How can an antibody grip a surface crowded with arginines, whose long, flexible side chains end in charges that prefer water? That is the problem posed by this site, a patch of helices, loops and C-terminal tail on the methylated-DNA--[protein]-cysteine S-methyltransferase of Candidatus Peribacteria. All structures and binding effects here are computed predictions, not measurements.

Target: MHRKAILQWAAAHIEKADLSSALRSKALRELERYFSGSCSCRMDVPLPGTAFQRLVWRSLIRVPFGHTITYGELATRIGHPRAARAVGTALRKNPLPILVPCHRVVPASGGIGEYVGGTPRKRWLLQFERTGR

Starting antibody Fv: VH: EVQLQQSGAELVKPGASVKLSCTASGFTVTSYFMHWVKQRPEQGLEWIGRIDPKTGGARYDPKFQGKATITADTSSNSAYLQVSSLTSEDTAVYYCARSSKTTLSLGYWGQGTSVTVSS VL: DIQMTQTTSSLSASLGDRVTISCRASQDINEYLNWYQQKPDGTVKLLIYYAKRLQSGVPSRFSGSGSGTDYSLTISNLEQEDVATYFCQQLYSAYWTFGGGTKLEIK

Backbone model:
């Protein structure tokens, strides 16, 4: 998996999103900053979806670079501790991969889990955040 | 029992380099991140960076990029810190520490290695 | 870059006292905050992680609190072995920073 390919994949999601020209430009700049090792990928963009999906995605934005969280722990943080499965469903519908860091959510049992961009991209993103490689 | 044993005190000249070691016992370094932390006299703690010994990949605070090099040797169960182009600002105690790869909390620390750069 | 401020650099208290050490972050760090104890001999131990979680082997008289930008470490029933410098640390950014430390002495 090559860095440029992952960047292009995530940028395509930004291009498809229903964003103003100004917000799209800002999102693309934040995506570039992510790959340079900057960890301030905090975007205040409108996120389409149900109230529950937005709750999941907004809490997830606050999980920092290099960290992971389990599905159950994220469910607890949003006030729905029994909703780990519903959290997983919301993560699959993530409209802005990387900027909304669903790759940081992992199973309690260990391993990588599933990802909207597939397991190879998730593995690459997690490894990049751990060591920069 | 988890232990991190660091190499002994160093007295070095400006412009030189120094390489500090941290040998782990009670665990295998490849299962964790190994970190280095600097403490100047009468000052606080500064995180230098970390290494994943399994991959050899390291991350650094920008202040130490190009100044510090973190490596690991899985066969000796050890991590190393090299500090180059030494100045009086590098006079400090250097700690190694271990974290899990998930919580990243510095749960176990070595005893520290004193480095004195004689001006 | 996130600045961590411990405004009290030195603190004196009596055995059995309850003391509180404060730490302020320059921005919201979402409870990604740890507390460390450095003994006079230089020995460093993790006390509290994720703002409130007690590290294994740490006495229950230590506790953490706070959220957002404001955090505290509380030591109840102060003992002689608690003479140390206490540091907070944020783990929210990719580049971690520590507070300046609070030295605790027993009078």
């Amino acid at each position: 998996m090559h860095r440029k390919a992952i960047l292009q994949w995530a940028a395509a999601h930004i291009e498809k999103a229903d964003l103003s020209s100004a917000l799209r430009s800002k999102a693309l700049r934040e995506l570039e900053r992510y790959f340079s090792g900057s960890c301030s990928c905090r975007m205040d963009v409108p996120l389409p979806g149900t109230a529950f999906q937005r709750l999941v995605w907004r809490s997830l934005i606050r999980v920092p670079f290099g960290h992971t969280i389990t599905y159950g722990e994220l469910a607890t943080r949003i006030g729905h501790p029994r909703a780990a499965r519903a959290v997983g469903t919301a993560l699959r519908k993530n409209p802005l991969p990387i900027l909304v860091p669903c790759h940081r959510v992992v199973p309690a049992s260990g391993g990588i889990g599933e990802y909207v961009g597939g397991t190879p991209r998730k593995r690459w993103l997690l490894q990049f955040e751990r060591t920069g490689r | 029992e988890v232990q991190l044993q660091q190499s002994g005190a160093e007295l070095v000249k400006p412009g030189a380099s120094v390489k500090l070691s941290c040998t782990a016992s009670g665990f295998t370094v490849t299962s964790y991140f190994m970190h280095w932390v600097k403490q100047r006299p009468e000052q606080g703690l500064e995180w230098i960076g970390r290494i994943d010994p399994k991959t050899g990949g390291a991350r650094y605070d920008p202040k130490f990029q190009g100044k510090a090099t973190i490596t690991a040797d899985t066969s000796s169960n050890s991590a190393y810190l090299q500090v180059s182009s030494l100045t009086s600002e590098d006079t400090a105690v250097y700690y190694c520490a271990r974290s899990s790869k998930t919580t990243l909390s510095l749960g176990y620390w070595g005893q520290g290695t004193s480095v004195t750069v004689s001006s | 870059d996130i600045q961590m401020t411990q405004t009290t650099s030195s603190l004196s208290a009596s055995l059995g006292d309850r003391v509180t050490i404060s730490c302020r972050a320059s921005q919201d760090i979402n409870e990604y905050l740890n507390w460390y104890q450095q003994k006079p001999d230089g020995t460093v131990k993790l006390l509290i992680y994720y703002a409130k979680r007690l590290q294994s082997g740490v006495p229950s008289r230590f506790s953490g609190s706070g959220s957002g930008t404001d955090y505290s470490l509380t030591i109840s029933n102060l003992e002689q072995e608690d003479v140390a410098t206490y540091f907070c640390q944020q783990l929210y950014s990719a580049y971690w920073t520590f507070g300046g430390g609070t030295k605790l002495e027993i009078k």

The prefixes H: and L: mark the binder's heavy and light chains, each numbered sequentially; unprefixed residues belong to the target. Each variant is compared with the parent, the best design so far.

## H:p.Phe33Asp

Problem: In which direction does H:p.Phe33Asp, in CDR-H1, shift predicted affinity?

Solution: Upward. Phenylalanine only packs against Arg130, whereas aspartate adds a salt bridge. H:Asp52 also gains a salt bridge to Arg130 and a hydrogen bond to Gln127. Pairing the arginine with two carboxylates probably outweighs the hydrogen bonds lost from H:Arg50 to Glu129 and from L:Tyr95 to Gly37. This variant becomes the parent.

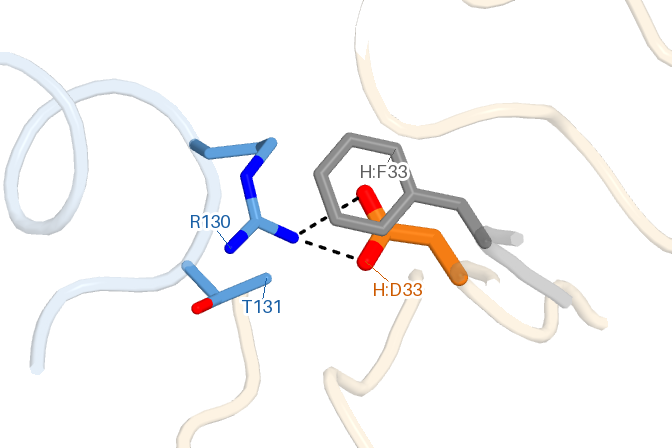
H:p.Phe33Asp beside Arg130 and Thr131, with the old side chain gray, the new one orange and target residues blue. Dashes in these pictures mark polar contacts in a single prediction; only those that persist from model to model count as bonds in the text.

## H:p.Arg59Thr

Problem: Is modelled binding worse or better with H:p.Arg59Thr, in CDR-H2?

Solution: Far worse. Arginine lies against Phe65 and Thr131 and hydrogen-bonds to the backbone of Phe128 and Glu129. Threonine is probably too short for this, though the variant cannot be placed reliably enough to tell.

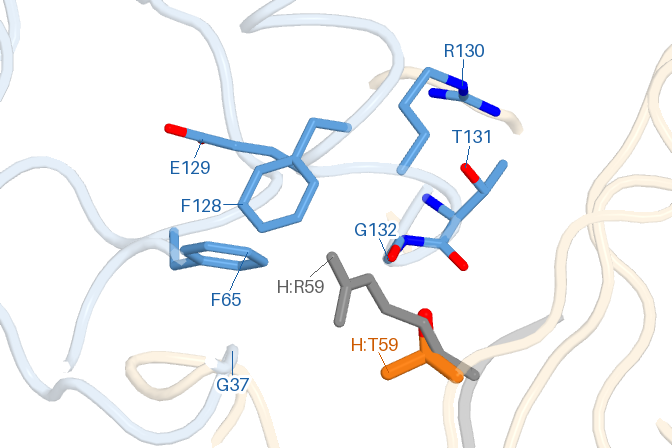
H:p.Arg59Thr with Phe65, Phe128, Glu129 and Thr131.

## L:p.Tyr50Trp

Problem: What is the predicted consequence of L:p.Tyr50Trp, in CDR-L2?

Solution: Reduced binding. Tyrosine hydrogen-bonds to Arg77; tryptophan loses that bond and merely grazes His67. The larger ring seems a poor substitute for a well-placed hydroxyl.

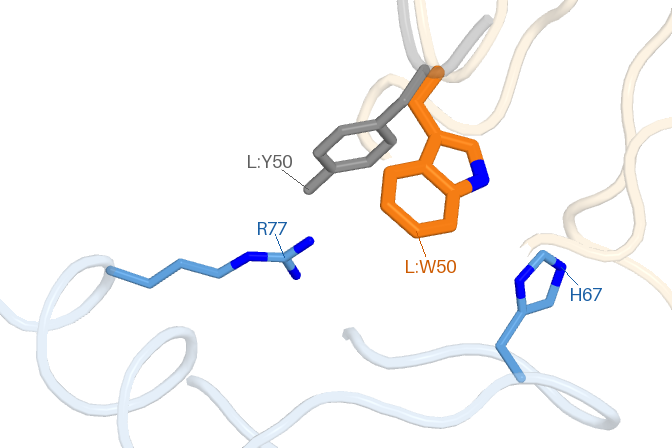
L:p.Tyr50Trp with His67 and Arg77.

## H:p.Gly56Ser

Problem: Should we expect H:p.Gly56Ser, in CDR-H2, to bind less or more avidly than the parent?

Solution: About equally. Glycine only brushes Arg133, and serine finds no lasting partner. A hydrogen bond from L:Tyr92 to Arg42 disappears at no apparent cost. The parent stays.

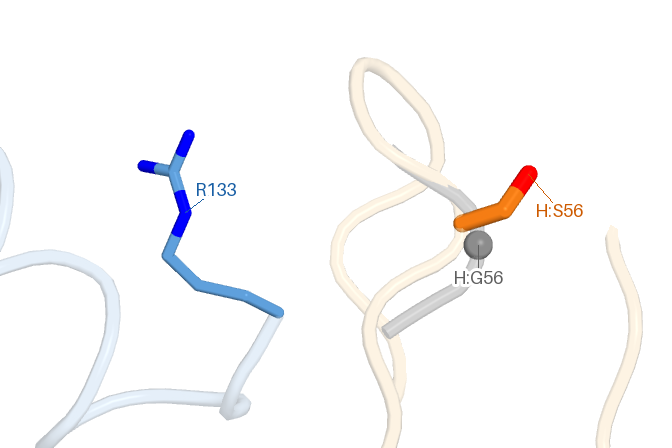
H:p.Gly56Ser near Arg133.

## H:p.Ala58Arg

Problem: Which way does H:p.Ala58Arg, in CDR-H2, move computed affinity?

Solution: Downward. Both residues make the same backbone-to-backbone hydrogen bond with Thr131, so the long side chain adds no contact. Extra positive charge near the basic tail may be the cost, but the contacts do not settle it.

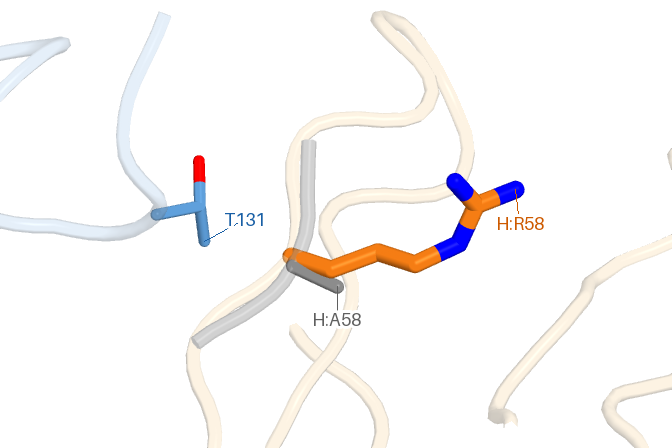
H:p.Ala58Arg beside Thr131.

## L:p.Asn30Tyr

Problem: Does L:p.Asn30Tyr, in CDR-L1, make predicted binding worse or better?

Solution: Worse. Asparagine packs on Arg62 and hydrogen-bonds to both its side chain and its backbone. Tyrosine packs on Ile61 and Arg62 but makes neither bond. The L:Asp28 salt bridge to Arg62 and the L:Leu91 bond to His67 also go. New bonds from L:Tyr92 and H:Arg50 to the target's backbone apparently cannot compensate.

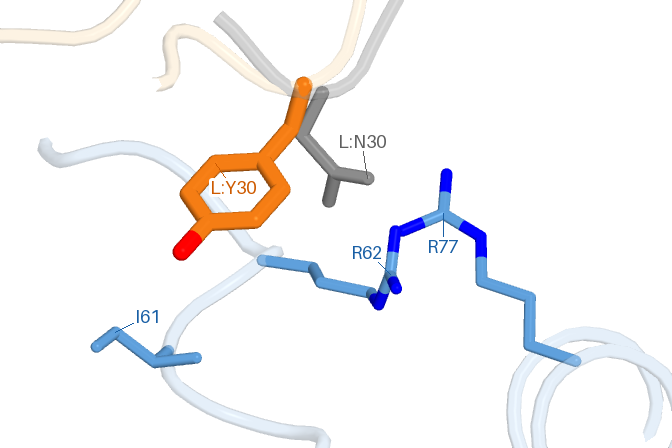
L:p.Asn30Tyr with Ile61, Arg62 and Arg77.

## H:p.Gly57Thr

Problem: How would you summarise the modelled effect of H:p.Gly57Thr, in CDR-H2?

Solution: Greatly reduced binding. Glycine sits in light contact with Thr131 and Arg133, and with threonine no dependable complex emerges. A branched side chain may crowd the tail or disfavor a loop shape that glycine allows.

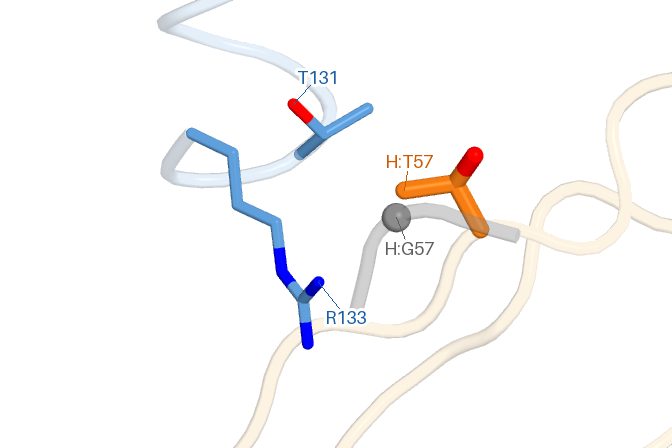
H:p.Gly57Thr with Thr131 and Arg133.

## H:p.Arg50Tyr

Problem: Is H:p.Arg50Tyr, in CDR-H2, predicted to bind less or more avidly?

Solution: Much less avidly. Like arginine, tyrosine packs on Arg130 and hydrogen-bonds to its backbone, but it loses the packing on Thr131. The bonds from H:Asp52 to Gln127 and from H:Ala58 to Thr131 vanish too, suggesting that the rigid ring unsettles the loop's fit.

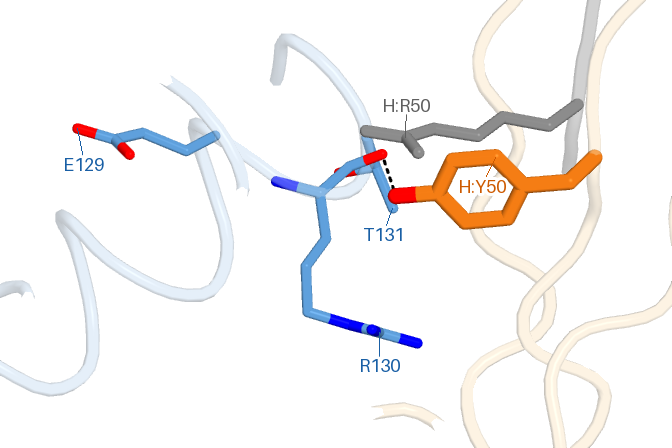
H:p.Arg50Tyr with Glu129, Arg130 and Thr131.

## H:p.Asp52Arg

Problem: Where does H:p.Asp52Arg, in CDR-H2, take predicted affinity?

Solution: Sharply downward. Aspartate forms a salt bridge with Arg130, hydrogen-bonds to Gln127 and packs on Thr131. The variant's position is uncertain, but reversing the charge presumably turns attraction to Arg130 into repulsion.

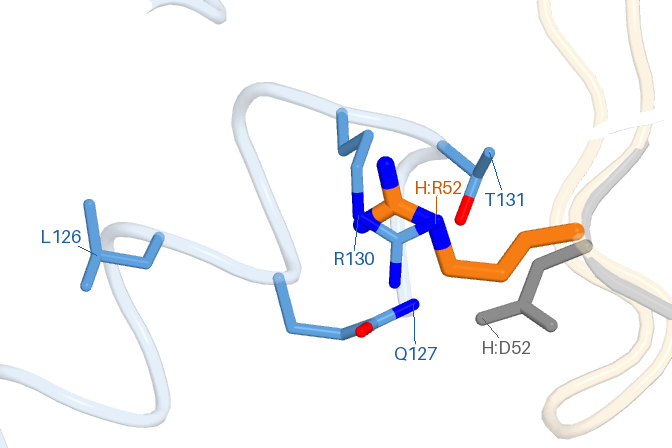
H:p.Asp52Arg, laid onto the parent's pose, with Gln127, Arg130 and Thr131.

## H:p.Arg50Glu

Problem: Is computed binding worse or better with H:p.Arg50Glu?

Solution: Far worse, and no trustworthy arrangement is found. An acid near Arg130 sounds attractive, but this CDR-H2 arginine bonds to the target's backbone, where a carboxylate cannot donate a hydrogen bond. Since tyrosine keeps such a bond and also fares badly, arginine's reach and its packing on Thr131 probably matter too.

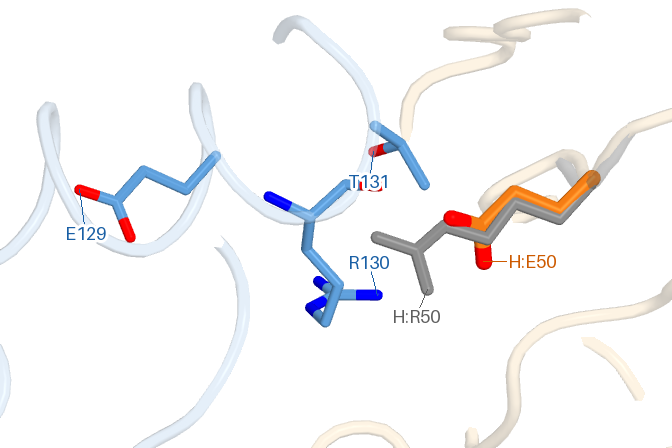
H:p.Arg50Glu, laid onto the parent's pose, with Glu129, Arg130 and Thr131.

## L:p.Ser93Asn

Problem: What does L:p.Ser93Asn, in CDR-L3, mean for predicted binding?

Solution: Binding is reduced. Serine has no stable partner, and asparagine only skims Cys39. L:Tyr95 regains its bond to Gly37, while L:Leu91 stops packing on His67 and L:Tyr92 releases Arg42. The loop may shift, but no contact clearly explains the decline.

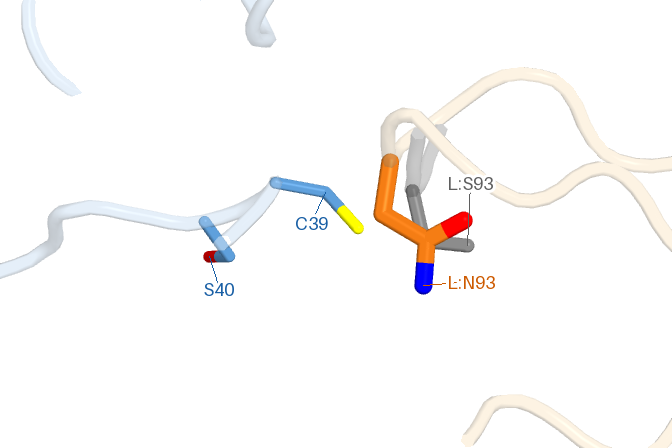
L:p.Ser93Asn near Cys39 and Ser40.

## H:p.Gly57Ile

Problem: Would H:p.Gly57Ile, in CDR-H2, be expected to bind less or more avidly?

Solution: Much less avidly. Isoleucine packs on Thr131 and Arg133, which glycine scarcely reaches, but H:Asp33 and H:Arg50 lose their packing on Arg130, and H:Asp52 its bond to Gln127. Together with threonine, this suggests that branched bulk here displaces more valuable contacts.

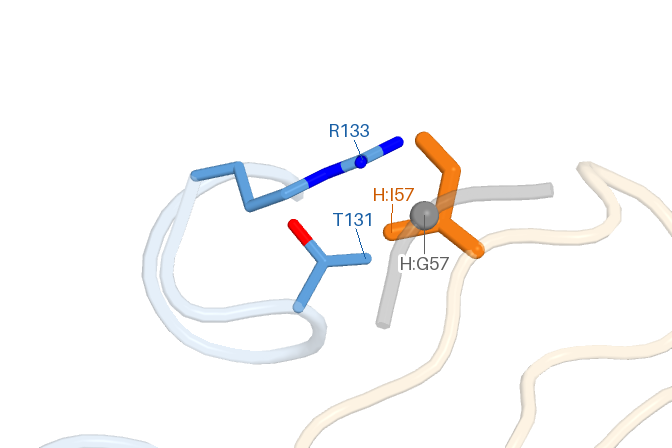
H:p.Gly57Ile with Thr131 and Arg133.

## L:p.Asn30Ser

Problem: In which direction does L:p.Asn30Ser, in CDR-L1, shift modelled affinity?

Solution: Downward. Serine keeps a hydrogen bond to Arg62 but gives up the backbone bond and the packing. Both serine and tyrosine lose that backbone bond, so asparagine's amide, able to donate and accept at once, seems especially well suited.

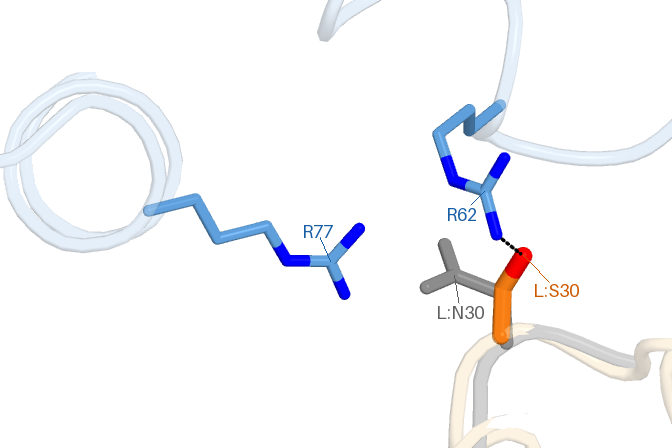
L:p.Asn30Ser with Arg62 and Arg77.

## H:p.Thr103Leu

Problem: Is predicted binding worse or better with H:p.Thr103Leu, in CDR-H3?

Solution: Far worse. Threonine makes only glancing contact with His67, yet with leucine the complex cannot be modelled with confidence. So slight a contact does not explain the loss; threonine may help shape the loop.

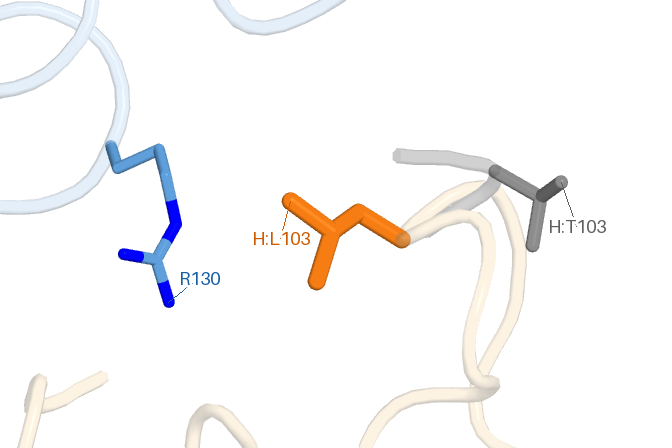
H:p.Thr103Leu, shown with Arg130.

## H:p.Arg59Tyr

Problem: What is the computed consequence of H:p.Arg59Tyr, in CDR-H2?

Solution: Greatly reduced binding. Tyrosine keeps the packing on Phe65 and Thr131 and adds Gly132, but loses arginine's bonds to the Phe128 and Glu129 backbone. Nearby, H:Asp52 releases Gln127 and packing on Arg130 thins, although H:Arg50 and H:Lys101 gain hydrogen bonds. With threonine also faring badly, the position seems to need a long, flexible hydrogen-bond donor.

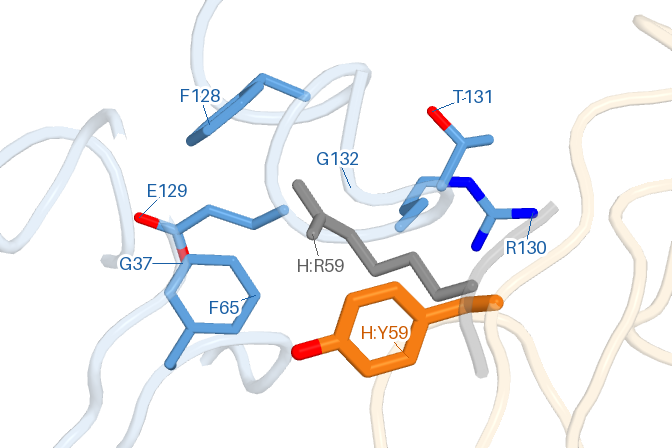
H:p.Arg59Tyr with Phe65, Phe128, Glu129, Thr131 and Gly132.

## H:p.Lys101Arg

Problem: Is H:p.Lys101Arg, in CDR-H3, predicted to bind less or more avidly?

Solution: More avidly. Both side chains pack on Arg130 despite sharing its charge. Flat guanidinium groups spread their charge and can stack, which may make arginine the easier neighbor, though the contacts leave the reason open. Elsewhere, L:Tyr32 gains packing on Arg77, while H:Asp33 loses its packing on Arg130 and L:Tyr92 its bond to Arg42. This variant becomes the parent.

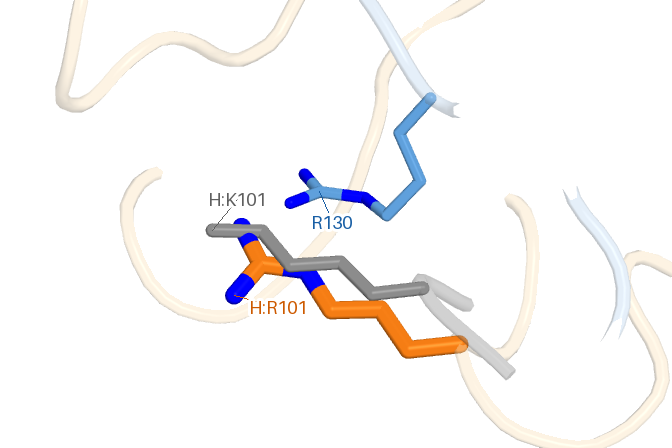
H:p.Lys101Arg beside Arg130.

## L:p.Leu91Thr

Problem: Which way does L:p.Leu91Thr, in CDR-L3, move predicted affinity?

Solution: Sharply downward, with no reliable binding geometry. Leucine hydrogen-bonds to His67 through its own backbone, which threonine could do in principle. The leucine side chain may hold that backbone in place, but this is conjecture.

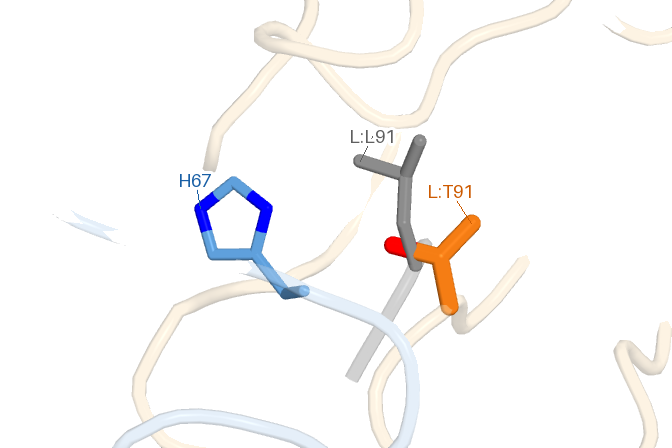
L:p.Leu91Thr beside His67.

## What the target wants

The best design carries H:p.Phe33Asp+p.Lys101Arg and is predicted to bind far better than the starting antibody, with moderate confidence in its modelled interface.

Final design: VH: EVQLQQSGAELVKPGASVKLSCTASGFTVTSYDMHWVKQRPEQGLEWIGRIDPKTGGARYDPKFQGKATITADTSSNSAYLQVSSLTSEDTAVYYCARSSRTTLSLGYWGQGTSVTVSS VL: DIQMTQTTSSLSASLGDRVTISCRASQDINEYLNWYQQKPDGTVKLLIYYAKRLQSGVPSRFSGSGSGTDYSLTISNLEQEDVATYFCQQLYSAYWTFGGGTKLEIK

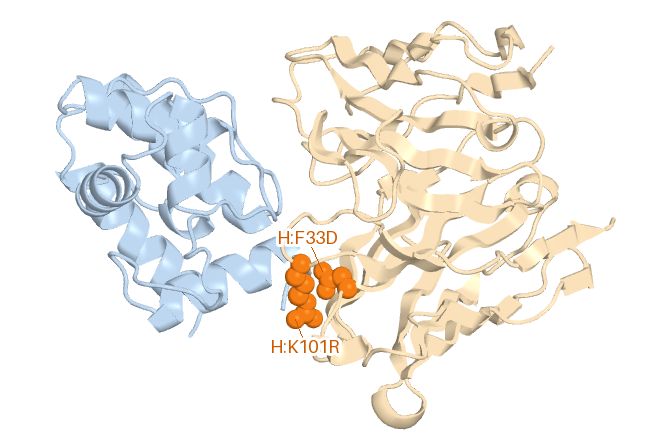
The final complex, with the target pale blue, the binder pale orange and the mutated side chains as orange spheres.

On the heavy chain, the predictions favor surrounding Arg130, with carboxylates at H:33 and H:52 for salt bridges and arginine over lysine at H:101. They also favor arginines at H:50 and H:59, which reach the target's backbone from Phe128 to Arg130. Even a basic site can therefore suit a basic side chain that has backbone to bond to. H:Gly57 is best kept beside the tail, where H:Thr55 and H:Gly56 bond to Arg133 in the final model.

On the light chain, they favor the amide of L:Asn30 at Arg62, the hydroxyl of L:Tyr50 at Arg77, and L:Leu91 at His67. Further contacts, not probed by mutation, include salt bridges from L:Asp28 to Arg62 and from L:Arg53 to Glu73, and the packing of L:Tyr32, L:Tyr92 and H:Leu104 around Pro64 and His67.

The predictions disfavor reversing the charge at H:50 or H:52, trading hydrogen bonds for aromatic bulk, and putting larger side chains at H:57, H:58, H:103 or L:93, where a sparse contact need not mean room to grow.